The target is 5-formyltetrahydrofolate cyclo-ligase from Nitrososphaera.

Target sequence: MARRDALAPLDIEQQSVLVQESVAQSKEFEQAQVIGAYYPKGSEVRTALLIGIAKDQGKKVALPRTEGSDMRFYEYEPADKLVQGNFGIMEPAPKRLVQHIDLVLVPGVAFDRKGCRIGYGKGYYDRFISEGRSSFSMGLAYSIQIVNEGLPSGRLDRKLDALATENGIMYF

Starting nanobody, numbered sequentially along its chain: QVQLQESGGGLVQAGGSLRLSCAVSGITVSDYFMYWYRQAPGKQRELVAIITSKGFTMYADSAKGRFTISRDNTKNTVYLQMDNLKPEDTAVYYCNARKYLLSYWGQGTQVTVSS

Here is the predicted structure of the unmutated complex.
Amino acid sequence: MARRDALAPLDIEQQSVLVQESVAQSKEFEQAQVIGAYYPKGSEVRTALLIGIAKDQGKKVALPRTEGSDMRFYEYEPADKLVQGNFGIMEPAPKRLVQHIDLVLVPGVAFDRKGCRIGYGKGYYDRFISEGRSSFSMGLAYSIQIVNEGLPSGRLDRKLDALATENGIMYF
Amino acid sequence: QVQLQESGGGLVQAGGSLRLSCAVSGITVSDYFMYWYRQAPGKQRELVAIITSKGFTMYADSAKGRFTISRDNTKNTVYLQMDNLKPEDTAVYYCNARKYLLSYWGQGTQVTVSS
Repeated sequence: MARRDALAPLDIEQQSVLVQESVAQSKEFEQAQVIGAYYPKGSEVRTALLIGIAKDQGKKVALPRTEGSDMRFYEYEPADKLVQGNFGIMEPAPKRLVQHIDLVLVPGVAFDRKGCRIGYGKGYYDRFISEGRSSFSMGLAYSIQIVNEGLPSGRLDRKLDALATENGIMYF
Repeated sequence: QVQLQESGGGLVQAGGSLRLSCAVSGITVSDYFMYWYRQAPGKQRELVAIITSKGFTMYADSAKGRFTISRDNTKNTVYLQMDNLKPEDTAVYYCNARKYLLSYWGQGTQVTVSS
């Protein structure tokens, strides 16, 4: 079960603000010029505040698009029209490819205290991170998504560099 | 000592307007993320609006297009302009200042919207 789905809609918004505030105040966000964000699905931690702050500070924001087995990031402006892609995830039009992400924000279903995560499905973020296409990977989660027993990991899995929750940022 | 004091609440007819103020002492509002929250009887406190330290604003869906958050740095005060008020906007409205782990709340001001 995705523990984040137990949150009421109001708790999602309130805790998402705290998660995003923690990221916005981090050195990694401050120093990043290119942010790889995501458009949240369901109860995922919201990203609109971070995207707005990034754009206000003159940073480039990119959103992912799935293309076969690959995931690529394309520049996003808040007025851009998004389209529904794989797994009901909203995606940008493939107009301006972004090759390198300074800080990639990573969603997930569950996380552990060692930087492992369980994602929505097909290993797109694990592959993206393992290919060195980002300088720093930060998971966005509610604290209820953290499991203490450790998560299984395979040869192709990549650990996150940090995890932001409503309680602050955990670095790995 | 940090104090946040809300004012400007009251009784208003549906469709009317109110402007809430949050006068702040002990901190500089432009160094903080400033928030308006509201809480109706028997309901959870909910976010209404945010203004960041650099002036970016964001609104809950229920407030978009009707409410405007702003701040006056010379008066160290944050405002919430509320237009086209509806009975469901009836609540106690709270000002909140946050920076890192610091969080300060006001006492709240009552807004009552009559049908």

Every structure and outcome here comes from a computed prediction of the interface, not from measurement.

## Step 1: F33L and Y100R

Do F33L and Y100R affect how the nanobody binds? They seem to: predicted binding weakens. The binder's Phe33, in CDR1, lies against target Glu21 and Ile53, while its Tyr100, in CDR3, rests on target Gln25 and makes a backbone hydrogen bond to it. The variant cannot be placed reliably, and losing either aromatic ring could be responsible. The starting design remains the current lead.

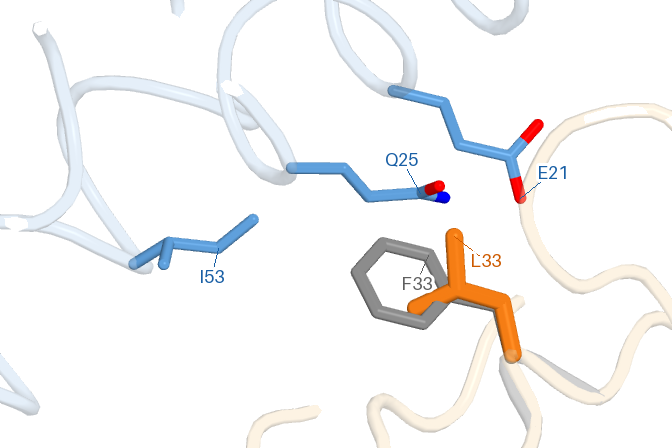
F33L overlaid on the earlier pose, with the old side chain gray, the new one orange and target Glu21, Gln25 and Ile53 blue. These views use one predicted model apiece and draw its polar contacts as dashes; some don't hold up in repeat predictions, and the text doesn't count them.

## Step 2: Y35R and F56W

Is the variant with Y35R and F56W worse at binding than the current lead? Yes, it is predicted to be worse. The binder's Tyr35, in CDR1, covers target Val17, and its Phe56, in CDR2, lies across target Leu49, Gly52 and Ile53. A charge beside valine or a larger ring on that patch may fit poorly, but no dependable complex emerges to tell us which.

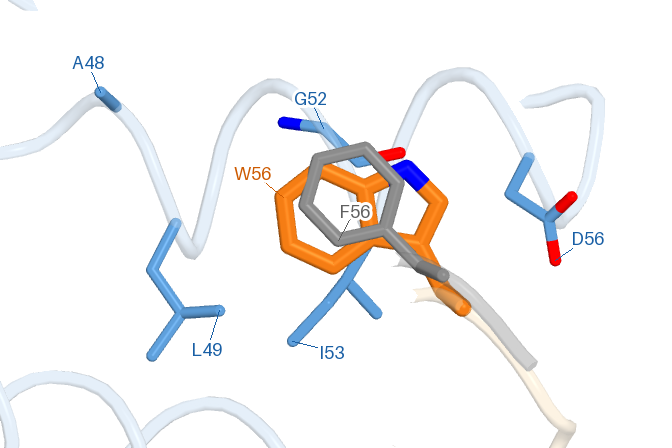
F56W with target Leu49, Gly52 and Ile53.

## Step 3: F56Y and K99T

What do F56Y and K99T do to binding? They weaken it sharply in the prediction, leaving the pose uncertain. One edit adds a hydroxyl to the binder's ring at 56; the other removes a CDR3 lysine that only grazes target Gln25. Those contacts do not explain so large a loss, and we cannot blame either edit alone.

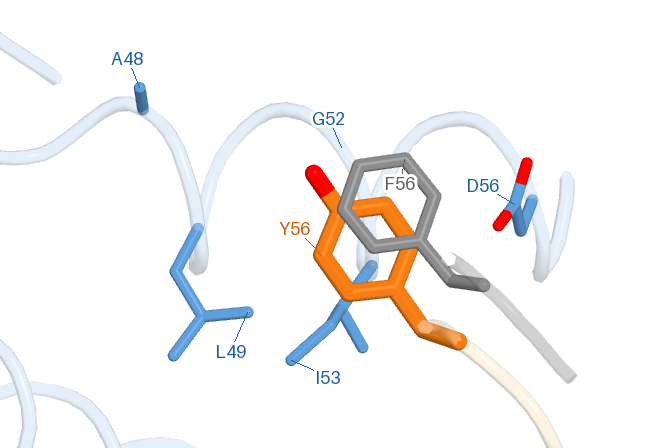
F56Y with target Leu49, Gly52, Ile53 and Asp56.

## Step 4: F33I and Y100D

Should F33I and Y100D go forward into affinity maturation? No, they are predicted to undermine binding. A branched side chain replaces the flat ring against target Glu21 and Ile53, and a short acid replaces the ring on target Gln25. Both could cost packing surface, though the new contacts are unresolved.

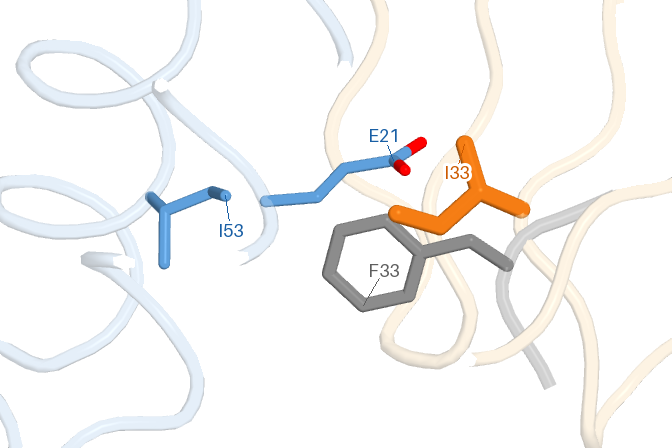
F33I with target Glu21 and Ile53.

## Step 5: F56S and R98N

Is binding gained or reduced with F56S and R98N? Greatly reduced, says the prediction, which finds no convincing arrangement. In the current lead, CDR3's Arg98 leans on target Leu18 and forms a salt bridge with target Glu21. Neutral asparagine cannot keep that charge pair, and serine at binder position 56 offers little nonpolar surface. Either loss could matter.

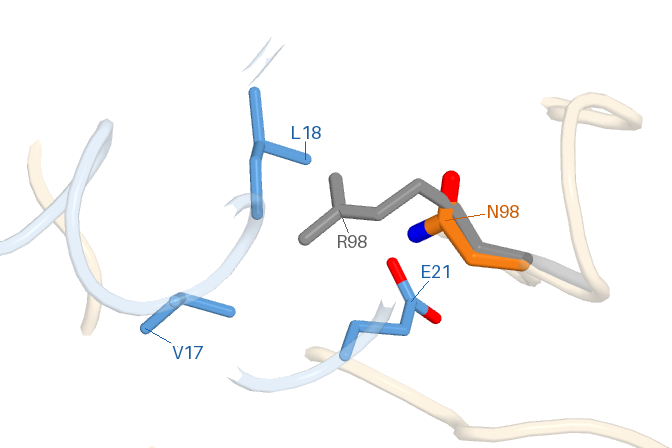
R98N overlaid on the earlier pose, with target Val17, Leu18 and Glu21.

## Step 6: F56V, R98K and Y100E

Do F56V, R98K and Y100E disrupt association with the target? Yes, modelled association suffers badly, and the binder's placement is unclear. Lysine keeps the charge facing target Glu21 but lacks arginine's broad hydrogen-bonding group. With two contacting rings removed as well, its share of the damage is unknown.

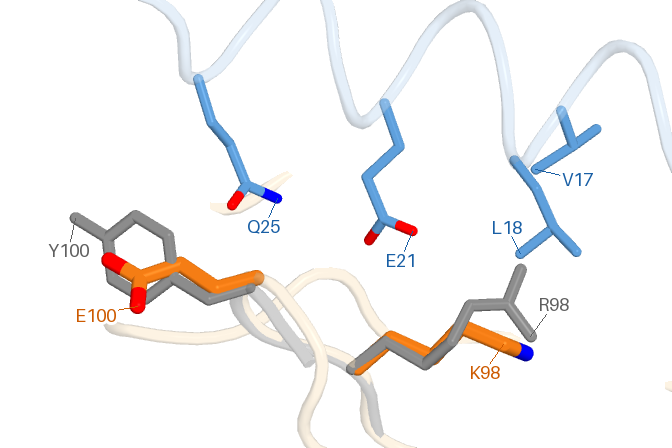
R98K and Y100E overlaid on the earlier pose, with target Leu18, Glu21 and Gln25.

## Step 7: F33H and F56H

Do F33H and F56H affect binding? They don't appear to: predicted strength is about the same, although the pose shifts. The binder's His33 keeps target Ile53 and trades Glu21 for Leu49. Its His56 leaves the nonpolar patch to lie against target Lys55 and hydrogen-bond to target Asp56.

Elsewhere, binder Tyr35 gains target Leu49 as binder Met58 loses it, and binder Ile50 reaches target Ala48. Binder Thr52 moves from target Ile53 to Gly52, and the backbone bond to target Gln25 disappears. Gains and losses plausibly cancel, and the current lead stays.

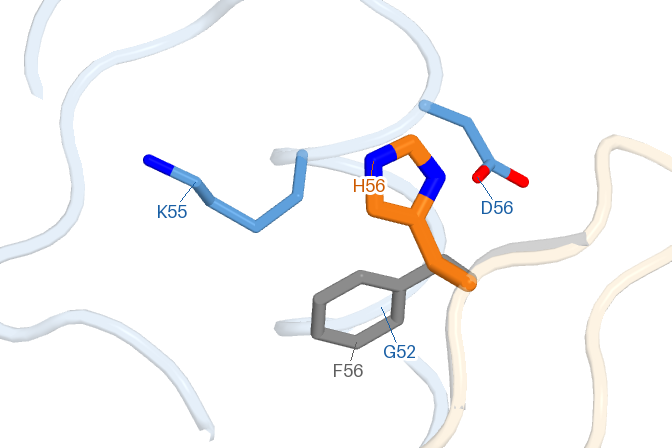
F56H with target Gly52, Lys55 and Asp56, the old binder overlaid on the new pose.

## Step 8: F56V and Y100R

Does the variant with F56V and Y100R bind less well than the current lead? Yes, far less well by prediction, with no trustworthy pose. Valine probably cannot span target Leu49, Gly52 and Ile53 as phenylalanine does, and arginine may be a poor substitute for the ring on target Gln25. Each has appeared in an earlier losing combination, but never alone.

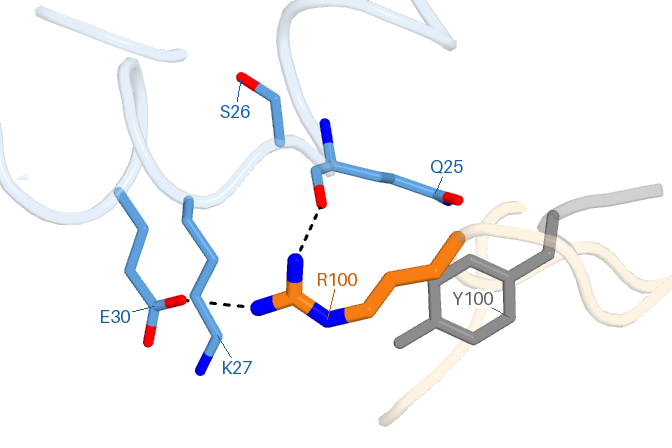
Y100R with target Gln25, Ser26, Lys27 and Glu30.

## Step 9: Y32F and T52A

What do Y32F and T52A do to binding? They strengthen it greatly in the prediction. Binder position 32, in CDR1, makes no lasting target contact with either ring. In CDR2, Ala52 sits against target Ile53 as threonine did, and its smaller, wholly nonpolar side chain may suit that neighbour better.

The contacts alone do not explain the gain or divide the credit; binder Tyr100 even loses its backbone bond to target Gln25. Both edits are carried forward in the current lead.

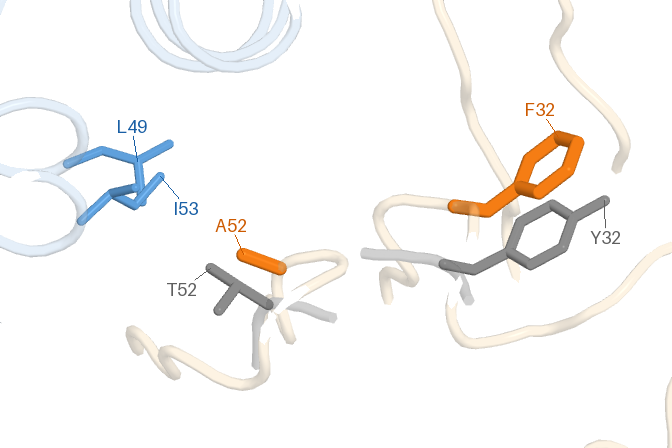
T52A and Y32F with target Leu49 and Ile53.

## Step 10: Y35A, K54L and L101G

Should we also take on Y35A, K54L and L101G? No, computed binding falls steeply and the docking becomes uncertain. In the current lead, Tyr35 both covers target Val17 and hydrogen-bonds to target Glu21, using a ring and hydroxyl that alanine lacks. Binder Lys54 only skims target Asp56 and Gln57, and binder Leu101 hardly reaches target Asn167 and Gly168. That makes Y35A the likeliest cause, though an unproven one.

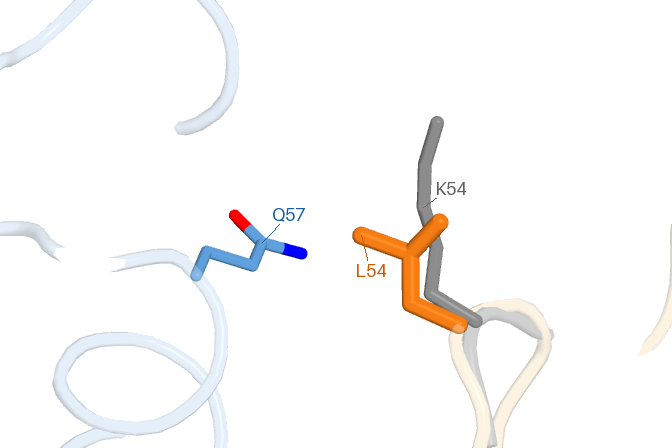
K54L overlaid on the earlier pose, with target Gln57.

## Step 11: F33Y, Y100L and L101Q

Do we gain or lose binding with F33Y, Y100L and L101Q? We are predicted to lose a great deal. The current lead's Phe33 touches target Glu21, Gln25 and Ile53, whereas Tyr33 keeps only Ile53, perhaps because its hydroxyl is hard to accommodate. Binder Gln101 makes no persistent contact, and the framework's Leu47 loses a backbone hydrogen bond to target Gln14. Binder Leu100 still meets target Gln25 and restores the backbone bond there, apparently without compensating.

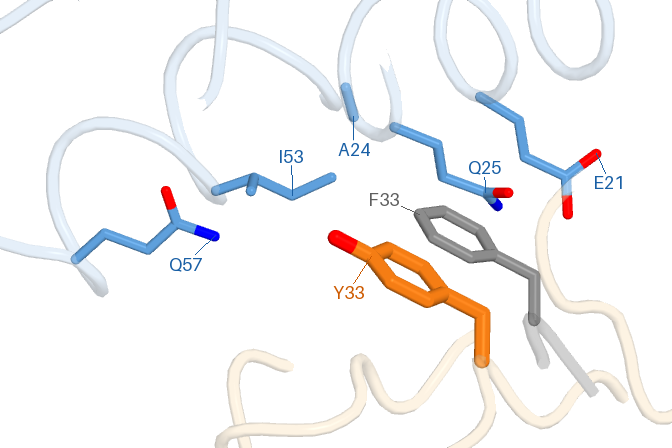
F33Y with target Glu21, Gln25 and Ile53.

## Step 12: F56L and M58F

Do F56L and M58F disrupt the association? Yes, severely, according to the prediction. Binder Phe56 now spans target Leu49, Gly52, Ile53 and Asp56, while its CDR2 neighbour Met58 fits against target Ala48 and Leu49. Both replacements are hydrophobic, so shape probably matters here, though there is no reliable new structure to inspect.

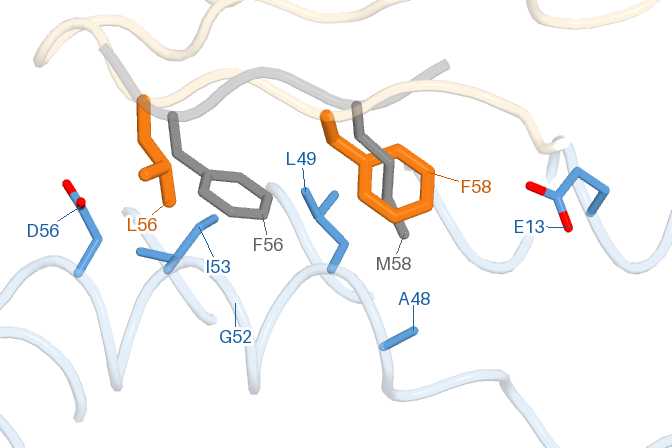
F56L and M58F with target Ala48, Leu49, Gly52 and Ile53.

## Step 13: F33A and Y100W

Do F33A and Y100W make a difference to binding? They seem to: modelled binding is much weaker, and no clear pose emerges. Alanine removes the ring that reaches target Glu21, Gln25 and Ile53. Tryptophan adds bulk beside target Gln25, which may fail to compensate or may do harm of its own.

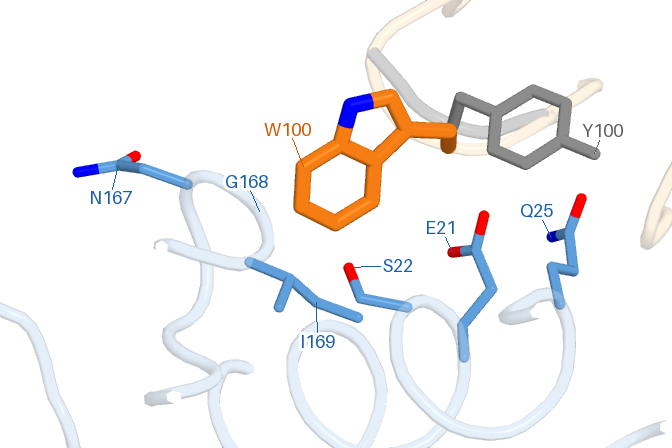
Y100W overlaid on the earlier pose, with target Glu21, Gln25 and Asn167.

## Step 14: K54G, F56Y and K99R

Is the variant with K54G, F56Y and K99R worse than the current lead? No, it is predicted to bind better, and all three edits are kept. The binder's Tyr56 covers the same target residues as Phe56, its Gly54 just brushes target Asp56, and its Arg99, like lysine, only grazes target Glu21 and Gln25.

Such similar contacts leave the gain unexplained. Recall that F56Y accompanies a large loss in step 3: the partner edits or the changed background presumably make the difference.

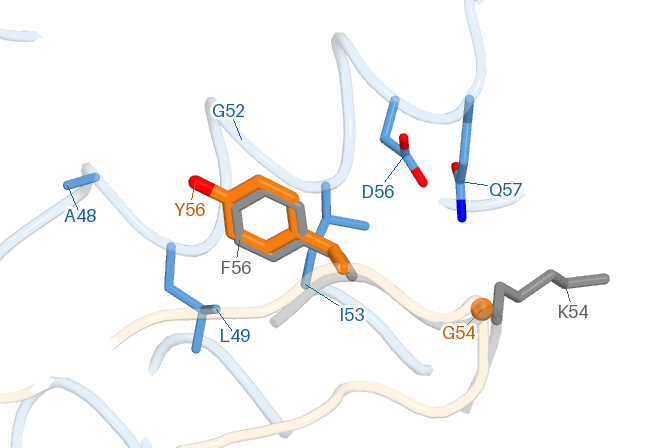
F56Y and K54G with target Leu49, Gly52, Ile53 and Asp56.

## Step 15: T28I and S103N

What do T28I and S103N do to binding? Nothing notable; predicted binding holds steady. Neither position 28 in CDR1 nor position 103 in CDR3 consistently touches the target, before or after, which probably explains the result. The current lead is unchanged.

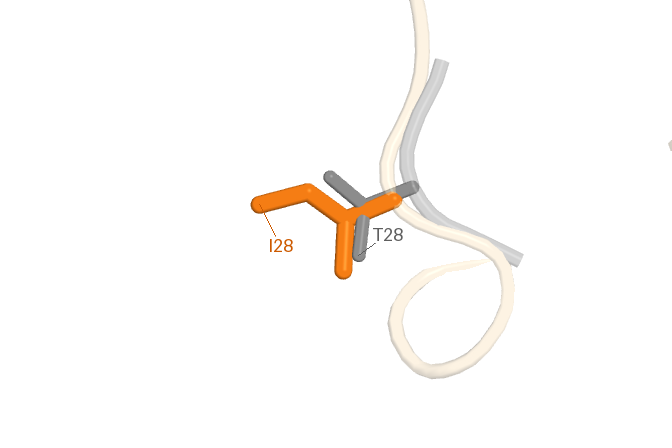
T28I, with no target residue near enough to be drawn.

## Step 16: Y35W and R98K

Should Y35W and R98K go into affinity maturation? No, they are expected to undermine binding severely. Both sites engage target Glu21, Tyr35 through a hydrogen bond and Arg98 through a salt bridge, while resting on target Val17 and Leu18 respectively. The variant's geometry is uncertain, but keeping an aromatic ring and a positive charge appears to be insufficient.

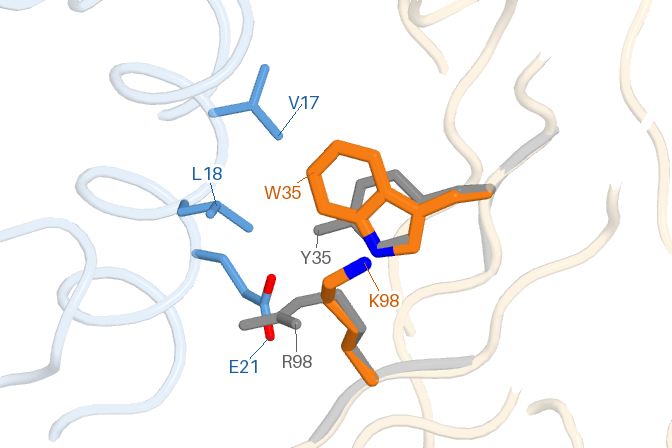
R98K and Y35W overlaid on the earlier pose, with target Val17, Leu18 and Glu21.

## What does this target want?

The best design comes from step 14 and carries Y32F, T52A, K54G, F56Y and K99R. It is predicted to bind far better than the start, through a confidently modelled interface.

Final sequence: QVQLQESGGGLVQAGGSLRLSCAVSGITVSDFFMYWYRQAPGKQRELVAIIASGGYTMYADSAKGRFTISRDNTKNTVYLQMDNLKPEDTAVYYCNARRYLLSYWGQGTQVTVSS

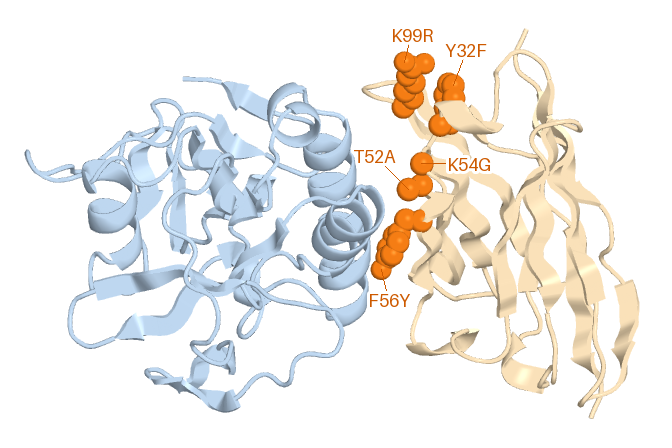
The final complex, with the target pale blue, the binder pale orange and side chains that differ from the start as orange spheres.

The predictions favor a binder that covers two helical stretches of the target. On the first, they favor binder Tyr35 and Arg98, which pack against target Val17 and Leu18 while giving Glu21 a hydrogen bond and a countercharge. Binder Tyr100 meets target Gln25, although its backbone bond seems dispensable. The framework helps too: Gln44 and Glu46 touch target Leu10, Gln44 hydrogen-bonds to target Asp11, and Arg45 and Leu47 make backbone bonds to target Gln14.

On the second stretch, around target Ala48, Leu49, Gly52 and Ile53, they favor mostly nonpolar packing from the binder: Ile50, a small Ala52, a flat ring at 56 and a flexible Met58. Binder Phe33 bridges the two stretches.

They disfavor combinations that replace binder Tyr35, Arg98 or Tyr100, strip the rings from 33 or 56, or put tyrosine at 33 or tryptophan at 56. Paired histidines at those two sites are tolerated in a shifted pose. Because every step changes several residues, each single-position preference remains an inference.